# Substitutions in a nanobody directed at an aminoglycoside phosphotransferase domain

The surface covered by the starting nanobody ran from the target's N-terminal strand and loop, across neighbouring helices, to a loop near its C-terminus. The target was an aminoglycoside phosphotransferase domain-containing protein from Bacillaceae.

Target sequence: MEHKLVIGVGSTAQVIIFSPTEVAKLFHDHISDDFIEHEYTIHKNIIQSGLPVPEVRWGKPIPGKRALIYKKVEGLTLTSILESQPQKALHFLKKMATLQTIVHEKKLSALPSQFDVLKQKIMSVKELNVDDKKRINKRLEELPKSNCLCHGDFHPDNILITKNEAVIIDWCDATSGNRMADLARTLLILRYGGLQDRTSFLNFRTTLYSRKLLAMYYRKSYTRHYQLSSKELESWMVPIAAARLSENLPDVEKKLLLSIIQKGLIRN

Starting nanobody: QLQLVESGGGLVQAGGSLRLSCTASGSTVGMGWFRQGPGKEREFVAYIKLRFGRIYYADSVKGRFTISRDNAKNTLYLQMNSLKSEDTAVYYCAALSVNDERNLVWGKGTRVTVSS

Co-folded model of the target and the binder:
Amino acid sequence: MEHKLVIGVGSTAQVIIFSPTEVAKLFHDHISDDFIEHEYTIHKNIIQSGLPVPEVRWGKPIPGKRALIYKKVEGLTLTSILESQPQKALHFLKKMATLQTIVHEKKLSALPSQFDVLKQKIMSVKELNVDDKKRINKRLEELPKSNCLCHGDFHPDNILITKNEAVIIDWCDATSGNRMADLARTLLILRYGGLQDRTSFLNFRTTLYSRKLLAMYYRKSYTRHYQLSSKELESWMVPIAAARLSENLPDVEKKLLLSIIQKGLIRN
Amino acid sequence: QLQLVESGGGLVQAGGSLRLSCTASGSTVGMGWFRQGPGKEREFVAYIKLRFGRIYYADSVKGRFTISRDNAKNTLYLQMNSLKSEDTAVYYCAALSVNDERNLVWGKGTRVTVSS
């Protein structure tokens, strides 16, 4: 008996239960074959690194639908744990930060350039004029290059918790680059990601405060394993906030990111 | 059990607008809209990941539809502008519960009819 139960939706695909031990990632029709091949290839490379990621294989669970088959990971996203088990939240955020440092210690071949990806994203931003995009890309060009494995979208939705262990999913945005860009993106998402309209002023202020503390704790946890300067990390905030703006985000988050960018451009 | 209640469907002329609502009875990690037109399979419309979220739209609705959420009311909205006859469908709210991410939970749907 075939079960076609949807357990997730993302920008490129929906995820269904395929069997007791496997899930199928069913790609939306507009996603190119090259994109799917790229995800498979990247994920196979990540498996070889020894990182905690699910196994992947080709498969065709539904006629006429393109898919990748992943081993099913029994657990909740860290996002779910933050919402439903706040007493465990700091423990798992610390584990996530430690895991990100381990990711950044890996160096893999045949990954897209982080610099090229960021430059392209910044140039595509509709909310910034051409001169500001050029200024931001010039700052990006002056930042240190590196060859660390960067997940590209490392945040609680992409961390599954199983038996007090963490598994990293959704590697399609992985790049070779500077770990500070990857950390800056994680911090911006923890602080501002998904913030919505229609929150009362007091509730909104309380939410901002709690998100600030969450991001500060994460950064502190990361620096236990990799010493960084505030100046080094801060230099990445404007380019990374600009790249984040190229994505489909809630209006409140966009306004906060624009504020970061505009303040950063004035200071330099 | 997580329950989803949709509202806001109805009859509208082409070029018009409608706003759909979906209220969830419990905490979710993501919510979205799907639709099923006459004689067609259920298709993706829009989705939002709620705490750290990105928004995604199907190509057929980009620029015309806007998904948003009121966290205080635990309510998801779909603002549909510049409606076309092809948008005629039953619209379903879908969500993943914070306690059980095994399956999307579905609402009963709300009908949208776009007349030419």

All structures and outcomes came from computational prediction, not from an assay. Residues were numbered sequentially along each chain rather than by an antibody scheme. Each trial altered the best binder so far, termed the template, and was judged against it.

## 1. Position 104

With L to F at position 104 installed, the nanobody was predicted to be a superior binder. F104 kept leucine's backbone hydrogen bond and packing with target V6 and also reached I7, suggesting that the larger ring covered this hydrophobic patch better. The variant became the template.

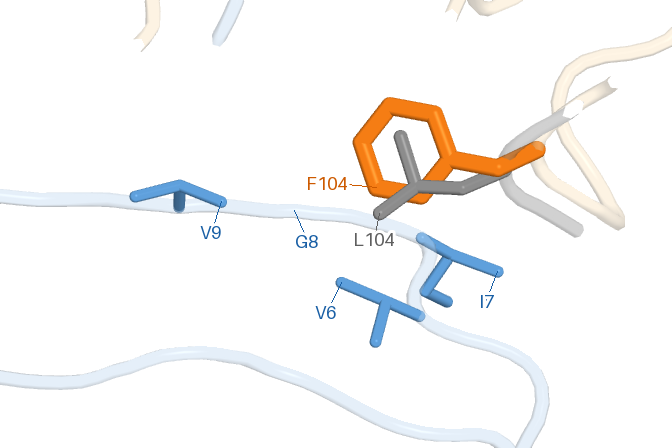
L to F at position 104, with the old side chain in gray, the new in orange and target V6, I7, G8 and V9 in blue. Each close-up shows one of several predicted models, with close polar atoms joined by dashes; the text goes by what most predictions agree on, which may be fewer bonds.

## 2. Positions 51, 102 and 104

Once the binder acquired R to L at position 51, R to G at 102 and F to L at 104, the modelled complex was less stable. L51 traded a salt bridge with target E83 for packing against T79 and L82, while G102 removed a positive charge near target K72. L104 lost target I7 and the hydrogen bond to V6. Reversing the previous gain probably contributed, although the effects were not separated.

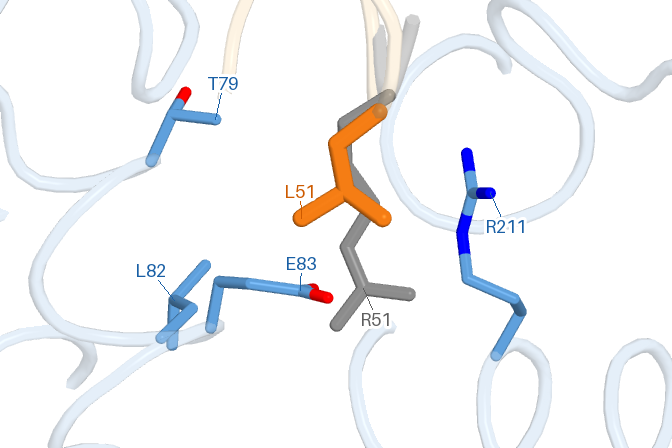
R to L at position 51, beside target T79, L82, E83 and R211.

## 3. Positions 51, 55 and 99

The binder was altered by R to N at position 51, I to L at 55 and N to Y at 99, and its predicted grip tightened. N51 replaced the salt bridge to target E83 with a hydrogen bond and bonded to the backbone of R211, whose charge may have repelled arginine. L55 extended its packing from target P250 to N248 and L249, and Y99 settled against target S84. All three were carried forward, though none could be credited alone.

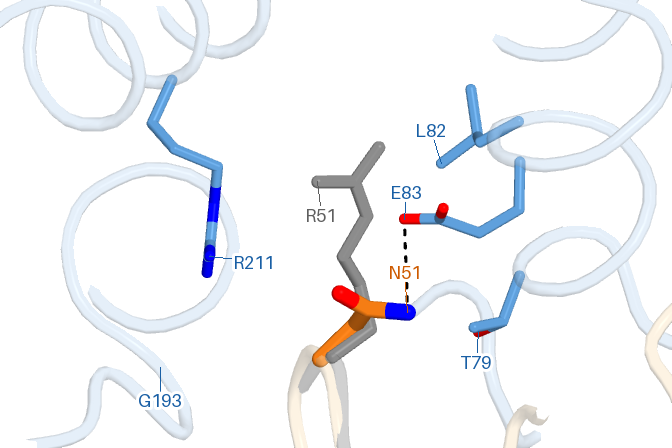
R to N at position 51, near target T79, E83 and R211.

## 4. Positions 47, 97 and 104

Together, Y to L at position 47, S to T at 97 and F to Y at 104 greatly impaired predicted binding. L47 lost tyrosine's contact with target V9, and Y104 retained target V6 but released I7 and V9. Residue 97 still only grazed target S80. Uncovering the hydrophobic N-terminal patch was a plausible cause.

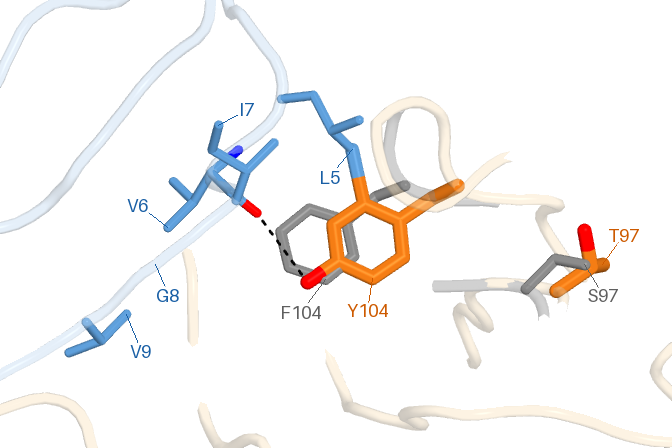
F to Y at position 104 and S to T at 97, with target L5 through V9.

## 5. Position 51

In the variant carrying N to M at position 51, computed affinity roughly matched the template's. Methionine gave up the hydrogen bond to target E83 but added packing against L82, perhaps an even exchange. N51 was retained.

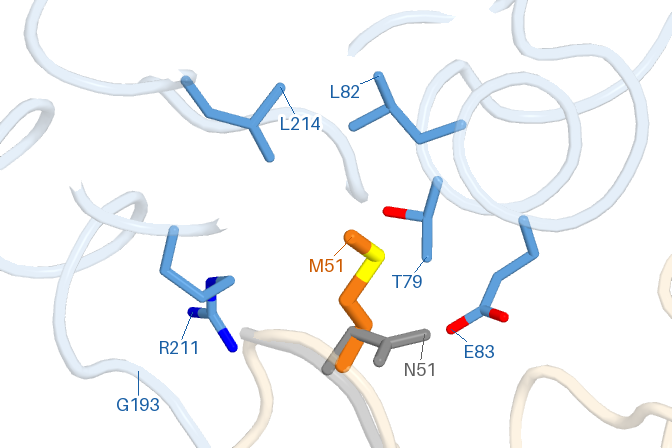
N to M at position 51, beside target T79, L82, E83 and R211.

## 6. Position 49

With K to R at position 49, the nanobody emerged as a better binder in the prediction. Lysine had scarcely reached the target, whereas arginine formed a salt bridge with target D157 and a hydrogen bond with T77, probably owing to its longer reach and broad guanidinium group. Nearby, binder L50 took over contact with target E83 from binder N51, and binder F52 gained a backbone hydrogen bond with target G193. R49 entered the template.

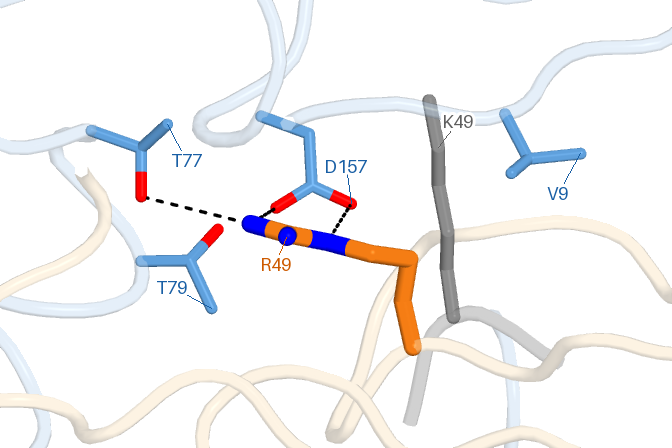
K to R at position 49, among target V9, T77, T79 and D157.

## 7. Position 101

When the binder acquired E to L at position 101, the complex was predicted to be far less stable. Glutamate had hydrogen-bonded to target T77 and S80, which a leucine side chain cannot do. That loss was a likely cause, but the variant could not be placed reliably on the target.

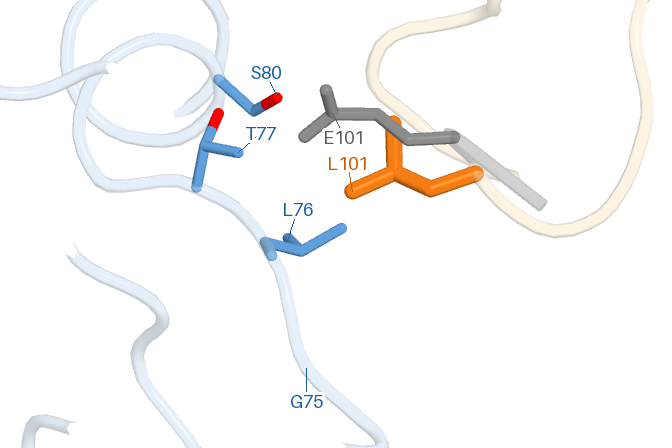
E to L at position 101, near target L76, T77 and S80.

## 8. Position 48

The substitution of I to N at position 48 left the modelled grip much as it was. Asparagine formed a hydrogen bond with target Q196, which isoleucine had only brushed. The bond brought no evident benefit, and I48 stayed.

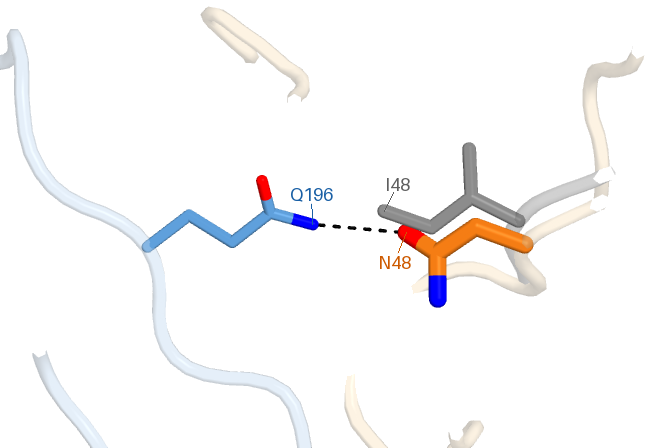
I to N at position 48, beside target Q196.

## 9. Positions 29, 49 and 104

Combining V to G at position 29, R to S at 49 and F to I at 104 severely impaired computed binding. In the template, V29 had rested on target T79 and S80, R49 had engaged target T77 and D157, and F104 had covered target V6. The smaller side chains presumably weakened these supports, but the binder's placement was too uncertain to assign new contacts.

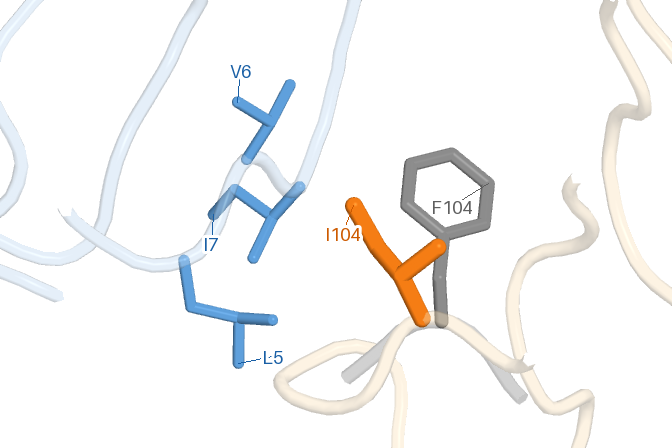
F to I at position 104, with target L5, V6 and I7.

## 10. Position 52

For the variant with F to H at position 52, predicted affinity fell far below the template's. Phenylalanine had occupied a largely hydrophobic pocket that included target L82, P156, I189, L190 and L214. Histidine kept contact with target H155 and hydrogen-bonded to D153 but lost those nonpolar neighbours, suggesting that it was too polar for the pocket.

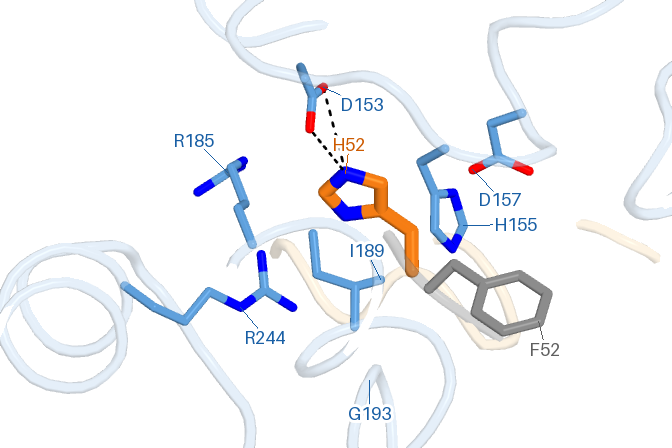
F to H at position 52, among target D153, H155, I189 and R244.

## 11. Positions 49, 51 and 56

With R to N at position 49, N to Y at 51 and Y to N at 56 installed, the nanobody was predicted to be a far inferior binder. N49 lost target T77 and D157, and N56 lost target G10 and S11, while Y51 bonded to the backbone of target R211. Removing R49 probably mattered, given trial 6, but its share was not isolated.

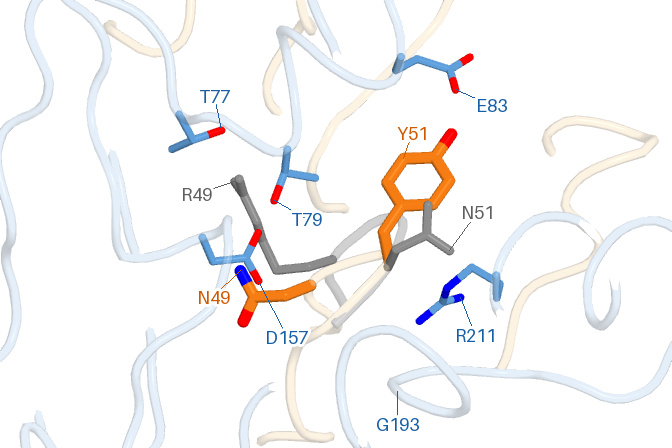
N to Y at position 51 and R to N at 49, near target T77, E83, D157 and R211.

## 12. Position 97

After S to A at position 97, the modelled complex was about as stable as before. Serine had only skimmed target S80, and alanine made no lasting contact, consistent with a peripheral role. Binder E101 lost its hydrogen bond to target S80, while binder V98 gained one. The template was unchanged.

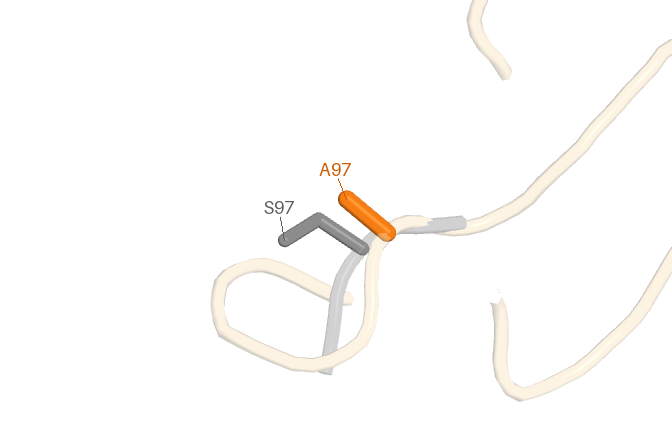
S to A at position 97, with no target residue near enough to show.

## 13. Position 56

The binder was altered by Y to W at position 56, and its predicted grip loosened. Tryptophan kept target G10 and S11 and added V9, but binder R49 lost packing against target D157, and binder N51 switched its hydrogen bond from target R211 to E83. The bulkier ring may have disturbed its neighbours.

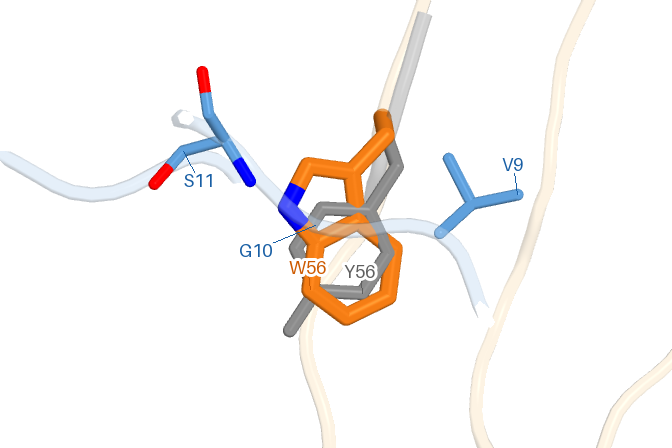
Y to W at position 56, beside target V9, G10 and S11.

## 14. Position 52

The substitution of F to E at position 52 sharply impaired modelled binding. Glutamate formed a salt bridge with target R244, but abandoned the hydrophobic packing and lay near the acidic target residues D153, D157 and E247. As with histidine, a polar bond apparently could not replace a filled pocket.

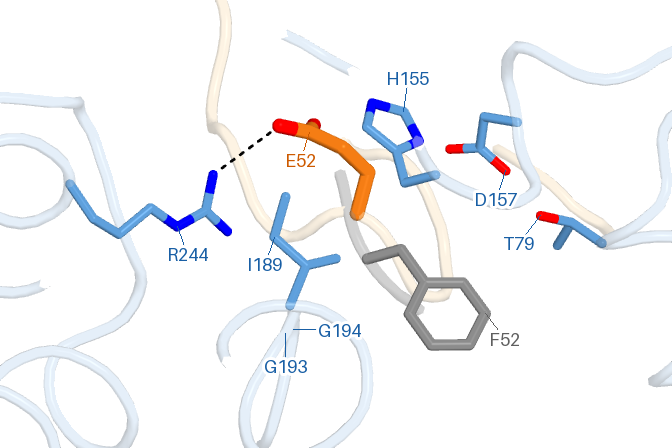
F to E at position 52, among target H155, D157, I189 and R244.

## 15. Positions 29, 54 and 97

In the variant bearing V to I at position 29, R to F at 54 and S to T at 97, computed affinity decreased. I29 preserved contact with target T79 and S80, and T97 made no stable contact. F54 exchanged salt bridges with target D153 and E247 for packing on H155 and I189, the likeliest cause, although it was not tested alone.

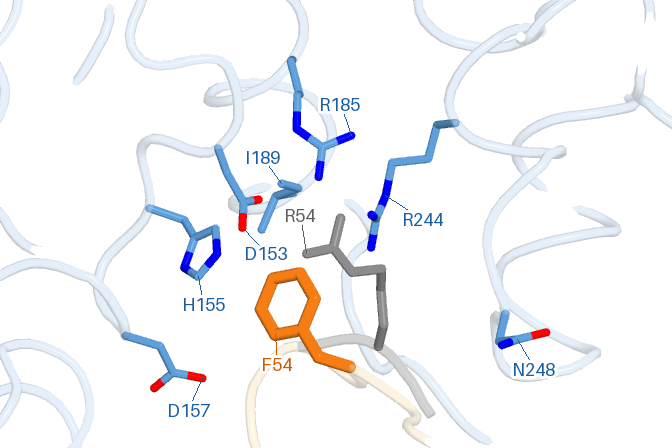
R to F at position 54, near target D153, H155, I189 and R244.

## 16. Position 56

With Y to L at position 56, the nanobody was predicted to be a roughly equivalent binder. Leucine maintained packing on target G10 and S11 and added V9, so an aromatic ring seemed unnecessary here. Y56 was kept.

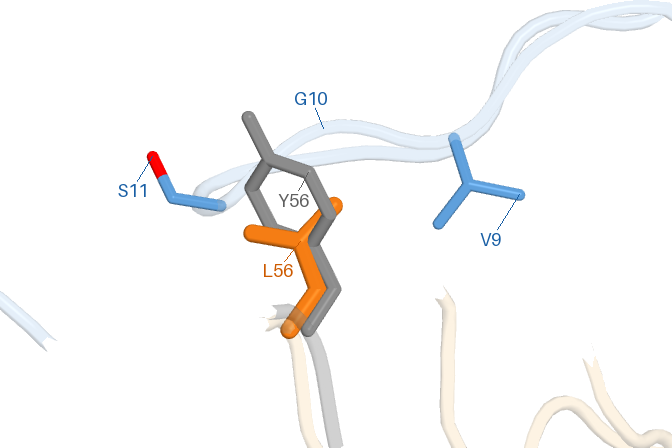
Y to L at position 56, beside target V9, G10 and S11.

## The best design and the target's preferences

The best design arose in trial 6 and was predicted to bind far better than the starting nanobody. It carried K to R at position 49, R to N at 51, I to L at 55, N to Y at 99 and L to F at 104.

Final sequence: QLQLVESGGGLVQAGGSLRLSCTASGSTVGMGWFRQGPGKEREFVAYIRLNFGRLYYADSVKGRFTISRDNAKNTLYLQMNSLKSEDTAVYYCAALSVYDERNFVWGKGTRVTVSS

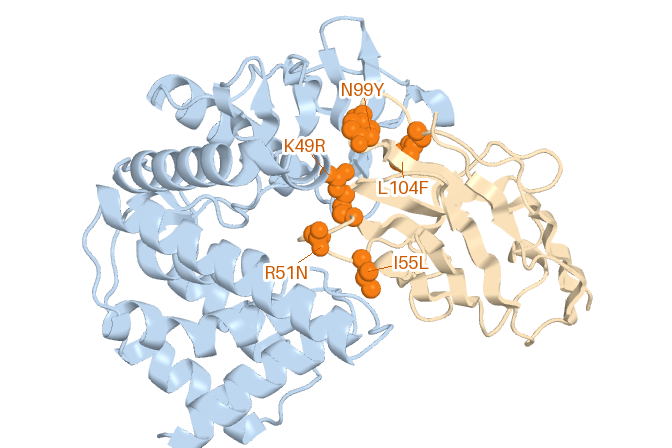
The final complex, with the target in pale blue, the binder in pale orange and the substituted side chains as orange spheres.

The predictions favored a binder with phenylalanine at 52 in the hydrophobic pocket, arginine at 49 reaching target T77 and D157, glutamate at 101 bonding to target T77 and S80, and phenylalanine at 104 against target V6. Evidence for R54, Y47 and the trio of N51, L55 and Y99 came only from combined substitutions. Positions 48, 51 and 97 tolerated asparagine, methionine and alanine respectively, and position 56 suited tyrosine or leucine. The predictions argued against polar or acidic residues at 52, leucine at 101, tryptophan at 56 and, less directly, short side chains at 49.